The starting design was a 66-residue minibinder that lay with its first and third helices against a bacterial ArsR family transcriptional regulator.

Target sequence: MSAAIKSLDVRSASRLFKALGDETRLRIVALLSHGELCVCHFESALALTQSNTSRQLAVLKNAGIVEARRDASWVYYRLAPQLDEVCKAQLKALVATFARRDVLREDVERLLRSRGPNACR

Starting design: DPEYDYAIENAFRLIRAASDGDVAALRGILAEVEERARRDPGDFILQMLLSWARHATRLGERRARQ

Folding the sequences together gives this model.
Amino acid sequence: MSAAIKSLDVRSASRLFKALGDETRLRIVALLSHGELCVCHFESALALTQSNTSRQLAVLKNAGIVEARRDASWVYYRLAPQLDEVCKAQLKALVATFARRDVLREDVERLLRSRGPNACR
Amino acid sequence: DPEYDYAIENAFRLIRAASDGDVAALRGILAEVEERARRDPGDFILQMLLSWARHATRLGERRARQ
């Protein structure tokens, strides 16, 4: 039995890699591979301003990599659910290569030093 | 590294439970983290996670009473 390798649409693959060709956006995707976050969580983890963080999330959203959902006054981001499982696995594998670096460990430590999971109110 | 992976996974569980206002989930996660941290009481990242879980649960309980 062979599931056909899902053919990568060259245009979609190009958009994906262009959007991921940035250190900050790679760190965002790495964090989101574990679950949803709001902007204040990214600000804490990445040590970035809200405006810079929002700008980077917009690039990922426009590329179809992440999507936002509104929960009361807060906007949460997640990896786009329409990404097929092969693309999700590829993103996870790429991110895991970088996640073993001290940079992502520092991101998680900064997040855990913040006010807590309820920081976006 | 196993403690780091554990901490990431449970930080996101706490974020989700807090976002949902799910106090029962917060309490459950806290109990799991307490048990895990008890096995390795000197582990820095587990202690940070434990503090985070306690803060989230206390705040969630306070908000549920309002």
């Amino acid at each position: 039995m062979s599931a056909a390798i899902k053919s990568l649409d060259v245009r979609s693959a190009s958009r994906l890699f262009k959007a991921l060709g940035d250190e900050t956006r790679l760190r965002i995707v790495a964090l989101l591979s574990h679950g949803e976050l709001c902007v204040c969580h990214f600000e804490s983890a990445l040590a970035l301003t809200q405006s810079n963080t929002s700008r980077q999330l917009a690039v990922l959203k426009n590329a179809g990599i992440v999507e936002a959902r509104r929960d009361a006054s807060w906007v949460y981001y997640r990896l786009a659910p329409q990404l097929d499982e092969v693309c999700k696995a590829q993103l996870k594998a790429l991110v895991a290569t970088f996640a073993r670096r001290d940079v992502l460990r520092e991101d998680v430590e900064r997040l855990l030093r913040s006010r807590g999971p309820n920081a976006c109110r | 590294d196993p403690e780091y992976d554990y901490a990431i996974e449970n930080a996101f569980r706490l974020i989700r439970a807090a976002s949902d206002g799910d106090v029962a989930a917060l309490r459950g996660i806290l109990a799991e983290v307490e048990e895990r941290a008890r096995r390795d009481p000197g582990d820095f990242i587990l202690q940070m996670l434990l503090s985070w879980a306690r803060h989230a649960t206390r705040l969630g309980e306070r908000r549920a009473r309002q």

Along binder helix 1, Tyr4, Ile8, Phe12 and Ile15 covered a target surface that included Val108, His34, Leu37 and His41. Helix 3 followed the target from the helix bearing Leu112 into the loop around Pro117, with binder Trp52 spanning the junction. All structures and changes in binding described here were computed, and none was checked by experiment. Each step was compared with the working design, the best variant up to that point.

## Step 1: Ile15His

Ile15His, in helix 1, was predicted to be severely damaging and was dropped. The isoleucine had rested against target His41 and Pro117, whereas the histidine variant could not be placed reliably on the target. A polar ring may suit this site poorly, but there were no dependable contacts to support that reading.

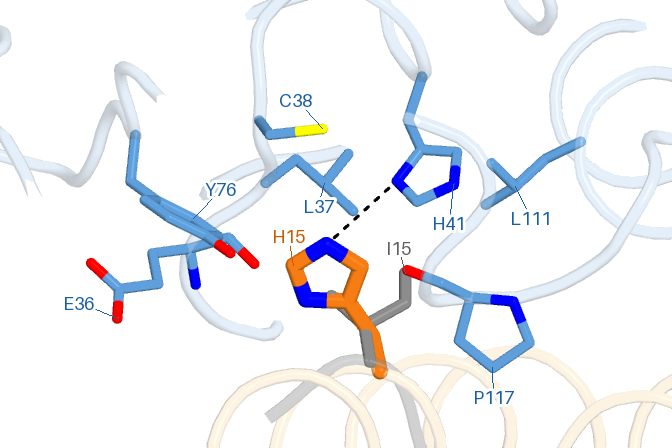
Ile15His near target Leu37, His41 and Pro117, with the old side chain in gray, the new one in orange and target residues in blue. Throughout, dashed lines are the polar contacts of just the one model drawn; only those that persist from model to model count as bonds in the text.

## Step 2: Phe44Arg

Phe44Arg, in helix 3, brought a large predicted gain and entered the working design. The phenylalanine had only grazed target Arg113, and the arginine found no lasting partner, so the contacts did not explain the gain. A charged side chain may simply have suited this peripheral position better than a hydrophobic ring.

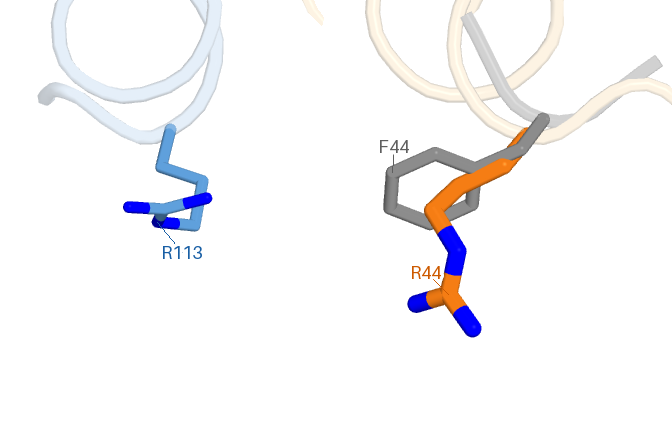
Phe44Arg beside target Arg113.

## Step 3: Ile15Gly

Ile15Gly was predicted to diminish binding sharply, so isoleucine stayed. Glycine lost the contact with target His41 and scarcely reached Pro117, from which binder Leu14 also withdrew. New hydrogen bonds from binder Ser19 to target Glu36 and Arg69 did not compensate. Removing the side chain probably left a gap and may have loosened the helix.

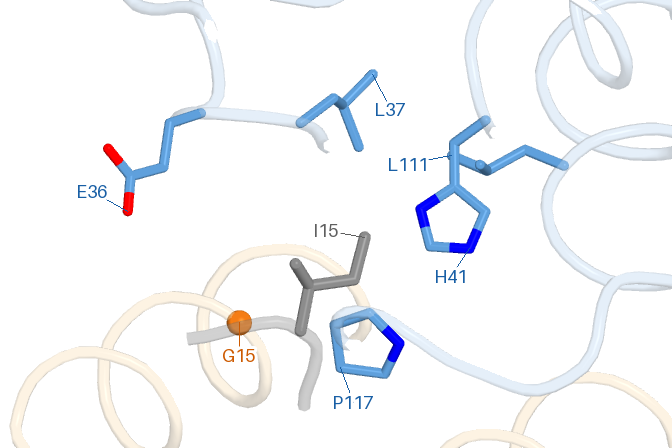
Ile15Gly with target Leu37, His41 and Pro117.

## Step 4: Ala18Thr

With Ala18Thr in helix 1, the design was predicted to bind worse, and alanine was retained. Threonine kept the contact with target Pro117, reached Asn118 and added a backbone hydrogen bond to target Arg121. These additions did not account for the loss, though a beta-branched residue is generally less suited to a helix than alanine.

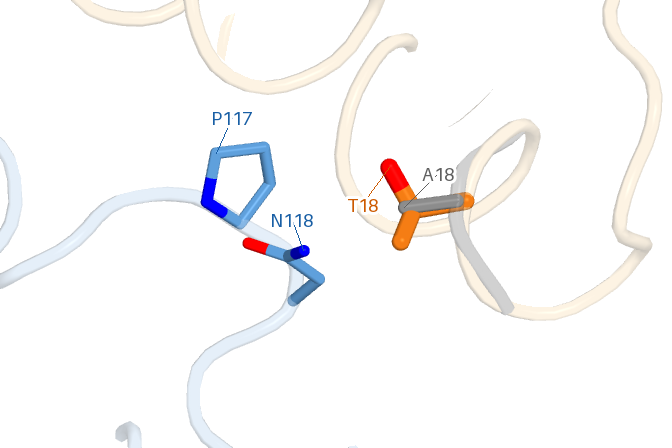
Ala18Thr next to target Pro117 and Asn118.

## Step 5: Tyr4Gln and Phe12Leu

Pairing Tyr4Gln with Phe12Leu in helix 1 produced a large predicted loss, and neither was kept. Gln4 formed hydrogen bonds to the target backbone at Ala99 and Arg105 but gave up the ring's contact with Val108. Leu12 still met target His34, Gly35 and Leu37, but no longer Leu31. Reduced hydrophobic coverage was a plausible cause, although the two effects could not be separated.

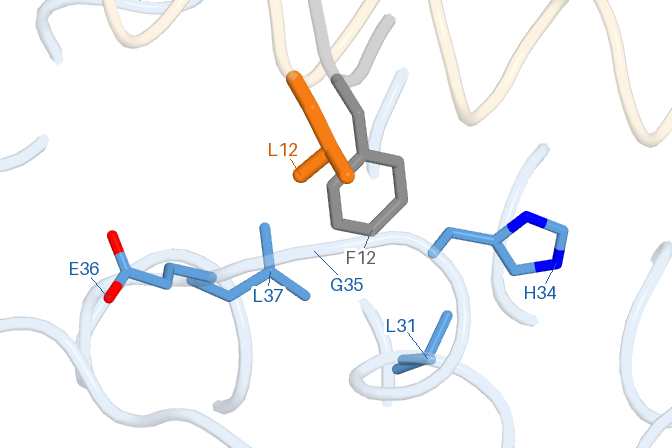
Phe12Leu among target Leu31, His34, Gly35 and Leu37.

## Step 6: Trp52Thr and Arg63His

The helix 3 substitutions Trp52Thr and Arg63His were together predicted to be highly damaging and were discarded. Tryptophan had stretched across target Leu111, Leu112, Gly116 and Pro117, donating a hydrogen bond to the Leu111 backbone. Threonine bonded to the Leu112 backbone instead and touched only Leu112 and Pro117. Its shorter reach may have mattered, but binder His63 also lost the arginine's contact with target Arg121.

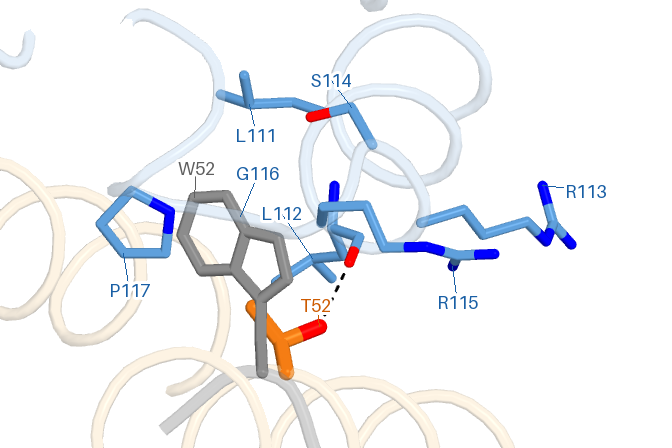
Trp52Thr against the target segment from Leu111 to Pro117.

## Step 7: Trp52Lys

On its own, Trp52Lys was predicted to be tolerated, with no clear advantage to displace tryptophan. Lysine surrendered the contacts with target Gly116 and Pro117, but lay along Leu112 and hydrogen-bonded to the target's Ser114 and Leu111 backbone. This suggested that a long side chain carrying a hydrogen-bond donor could stand in for the aromatic ring.

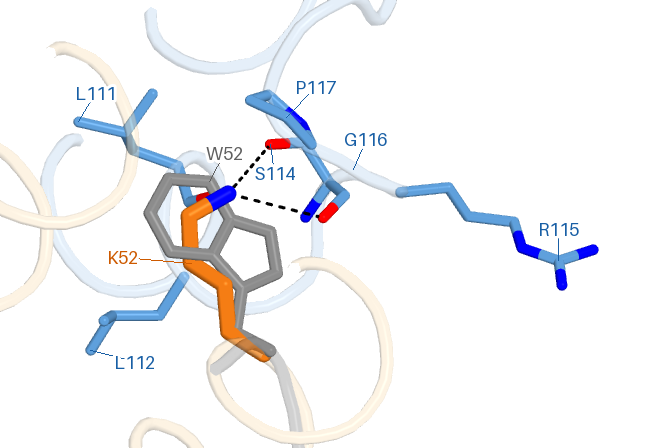
Trp52Lys with target Leu111, Leu112, Ser114 and Pro117.

## Step 8: Ile45Gln

A predicted loss followed Ile45Gln in helix 3, and the substitution was set aside. Isoleucine had leaned on target Leu112, while glutamine lay against target Glu109. Exchanging a hydrophobic pairing for a polar one may have been costly, as may a new close approach between the negative charges of binder Asp20 and target Asp71.

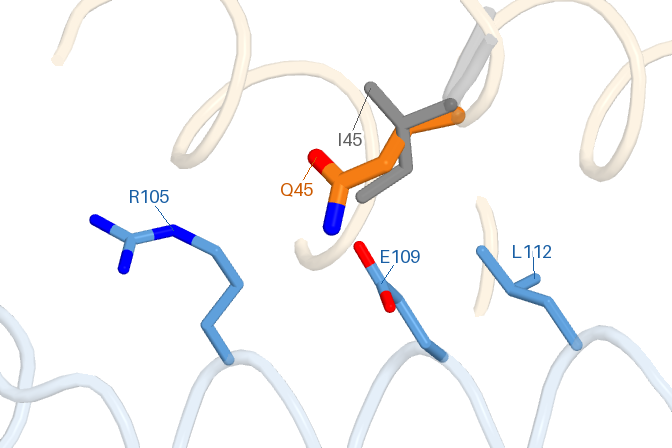
Ile45Gln near target Arg105, Glu109 and Leu112.

## Step 9: Met48Leu and Leu59His

Met48Leu and Leu59His, both in helix 3, were predicted to boost binding and were carried forward together. Leu48 met the same target residues as methionine, namely Glu109, Leu112 and Arg113, and His59 remained against target Asn118. Nearby, binder Leu49 reached target Leu112 and binder Trp52 gained a hydrogen bond to target Ser114, although some contacts elsewhere lapsed. The helix may have settled more snugly, but neither substitution could be credited alone.

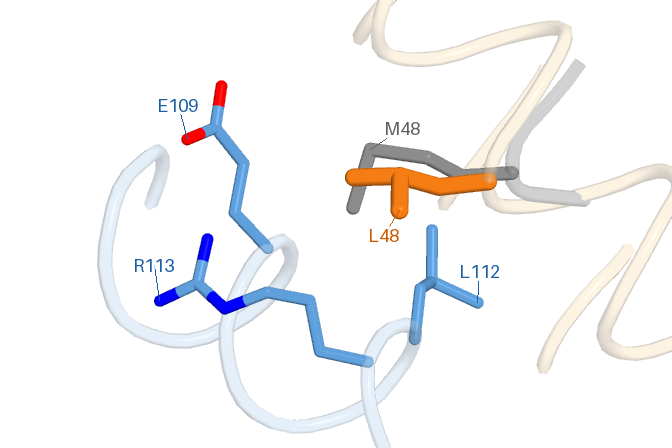
Met48Leu facing target Glu109, Leu112 and Arg113.

## Step 10: Asp1Tyr and Trp52Val

The variant with Asp1Tyr and Trp52Val was predicted to bind far worse and went no further. At the binder's N-terminus, tyrosine replaced a salt bridge to target Arg105 with simple packing. Val52 touched target Leu112 and Pro117 but lacked the hydrogen bonds to Leu111 and Ser114. Like threonine, valine may have been too short, though the missing salt bridge could also have contributed.

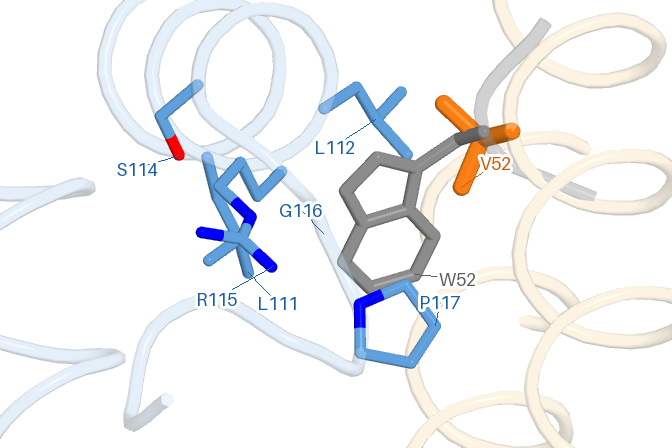
Trp52Val with target Leu111, Leu112, Ser114 and Pro117.

## Step 11: Leu49Met

Leu49Met, in helix 3, was predicted to diminish binding, so leucine remained. Both side chains lay against target Leu112, and the contacts offered no clear explanation. The more flexible methionine may have cost more to hold in place.

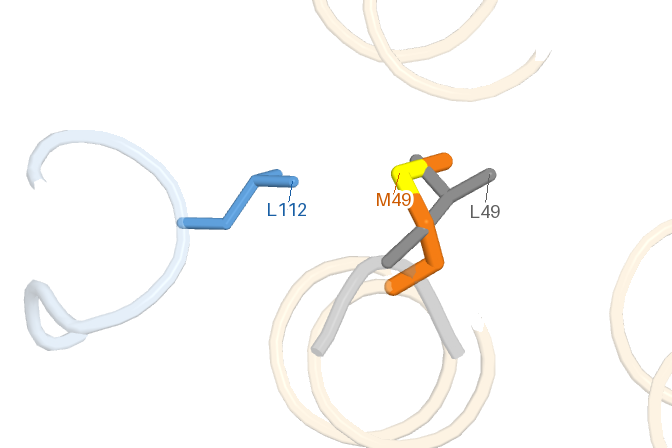
Leu49Met beside target Leu112.

## Step 12: Ala7Asp and Ile15Val

Ala7Asp and Ile15Val, in helix 1, left predicted binding about the same and were not adopted. Asp7 formed a salt bridge to target Arg105 as binder Asp1 lost its own. Val15 held on to target His41 and exchanged Pro117 for Leu37. Valine probably preserved enough branched hydrophobic bulk, although opposing effects of the pair could not be excluded.

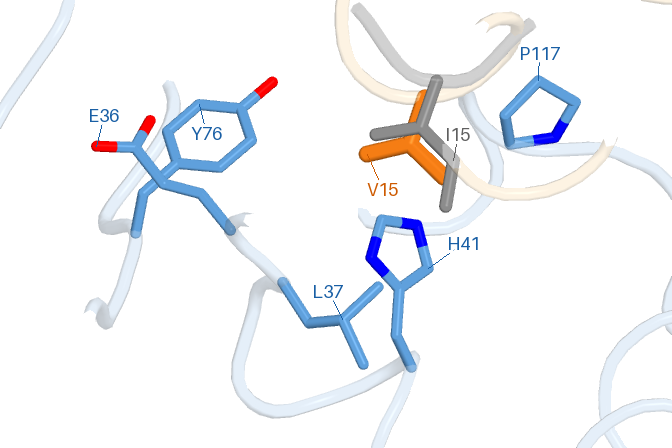
Ile15Val among target Leu37, His41 and Pro117.

## Step 13: Ile8Leu

Ile8Leu, also in helix 1, was predicted to be neutral, and the working design kept isoleucine. Leucine maintained the contact with target His34 but lost that with Val108, which suggested some freedom in side-chain shape here.

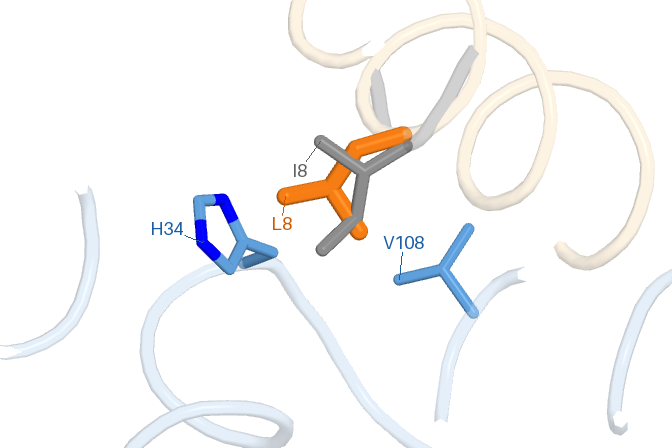
Ile8Leu with target His34 and Val108.

## Step 14: Ala11Lys and Phe12Ile

Combining Ala11Lys and Phe12Ile in helix 1 gave a large predicted loss, and both were dropped. Alanine had hardly reached target Leu112, whereas lysine lay against Leu111 and Leu112 and hydrogen-bonded to their backbones and to Ser114. Binder Trp52 lost its hold on both target leucines, suggesting competition for the same site. Ile12 kept the phenylalanine's target partners, His34, Gly35 and Leu37, but removal of the ring may also have counted.

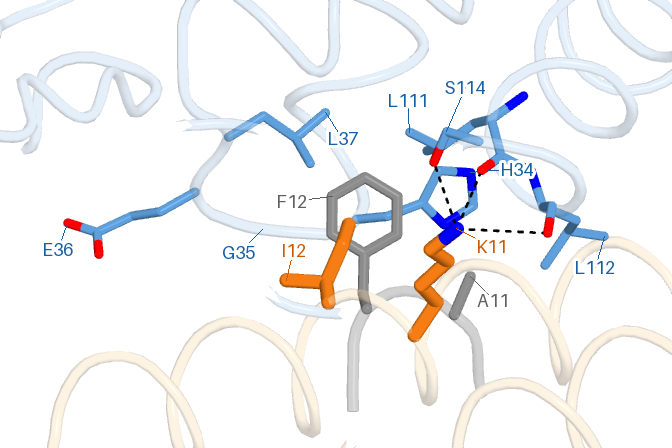
Phe12Ile and Ala11Lys with target His34, Leu37, Leu111, Leu112 and Ser114.

## Step 15: Tyr4Phe

Tyr4Phe was predicted to be advantageous and joined the working design. The ring kept its contacts with target Arg105 and Val108 and extended them to Arg101 and Leu104. Binder Asp5 also gained a salt bridge to target Arg101, while binder Ile15 lost touch with target Pro117. Without its hydroxyl, the ring could presumably sit closer along the target helix.

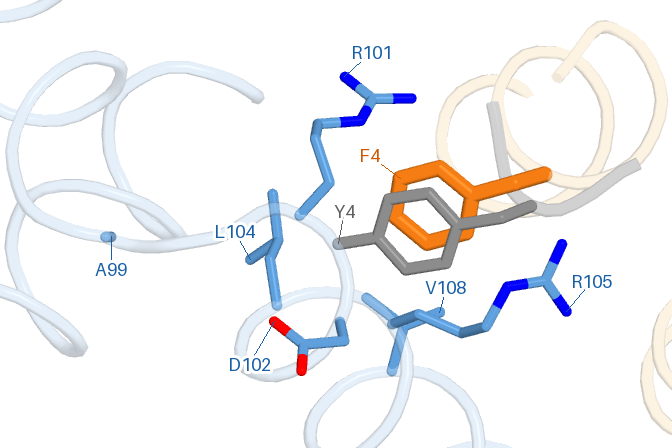
Tyr4Phe against target Arg101, Leu104, Arg105 and Val108.

## Step 16: Ile15Ala and Leu49Phe

Ile15Ala with Leu49Phe was predicted to diminish binding greatly, and the pair was rejected. Ala15 no longer reached target His41 and only brushed Pro117, while Phe49 retained the leucine's contact with target Leu112. The earlier glycine result pointed to lost bulk at position 15, but the larger residue at 49 may have shared the blame.

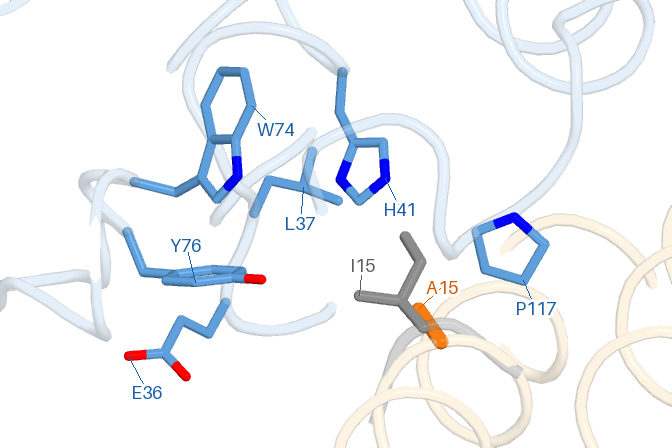
Ile15Ala near target Leu37, His41 and Pro117.

## Step 17: Ala7Ile and Ala56Glu

Ala7Ile in helix 1 and Ala56Glu in helix 3 were jointly predicted to be damaging and were not kept. Ile7 merely skimmed target Val108 and Leu112. Glu56 stayed against target Pro117, but binder Ala18 lost that proline, and the salt bridge from binder Asp5 to target Arg101 disappeared. A larger, charged side chain may have crowded the proline, although its effect was not isolated.

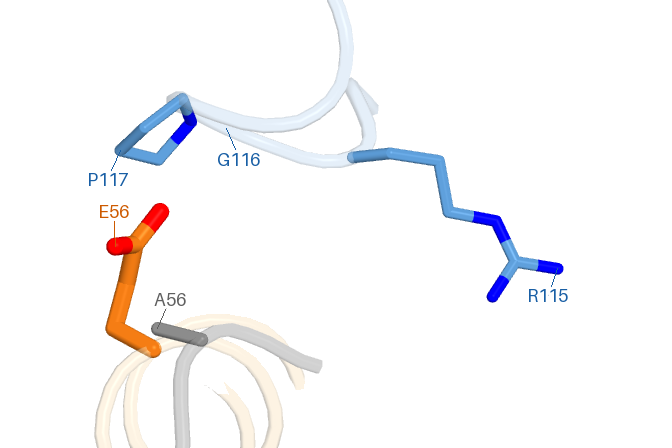
Ala56Glu beside target Arg115, Gly116 and Pro117.

## The resulting design

The best design overall carried Tyr4Phe, Phe44Arg, Met48Leu and Leu59His and was predicted to bind far better than the start. In its confidently modelled interface, binder Arg44 formed a salt bridge to target Glu109 that had not been evident when the arginine was introduced, while also lying near the like charge of target Arg113.

Final design: DPEFDYAIENAFRLIRAASDGDVAALRGILAEVEERARRDPGDRILQLLLSWARHATRHGERRARQ

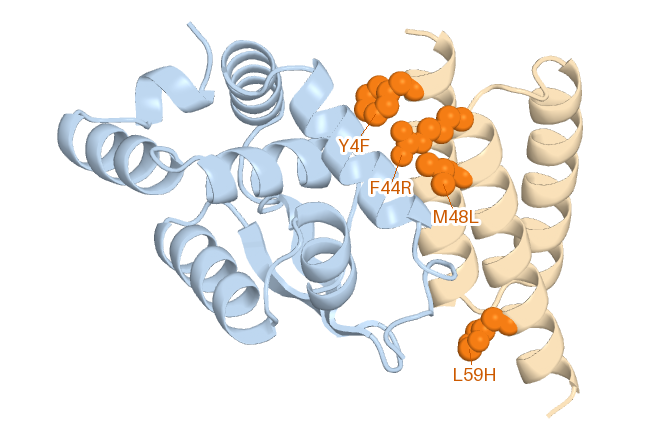
The final complex, with the target in pale blue, the binder in pale orange and the side chains that differ from the start as orange spheres.

The predictions favored a hydrophobic face on binder helix 1: phenylalanine at 4 against target Leu104 and Val108, isoleucine or leucine at 8, and a branched aliphatic residue at 15 against target His41. Phenylalanine appeared preferable at 12, though it was only replaced in pairs. On helix 3 they favored arginine at 44, isoleucine at 45, leucines at 48 and 49 around target Leu112, and a long hydrogen-bond donor at 52, either tryptophan or lysine. Leu48 was favored in combination with His59.

The predictions argued against histidine or very small residues at binder position 15, glutamine at 45, methionine at 49 and threonine at 18. With less certainty, because other substitutions accompanied them, they also disfavored short side chains at 52, lysine at 11 and glutamate at 56 beside target Pro117.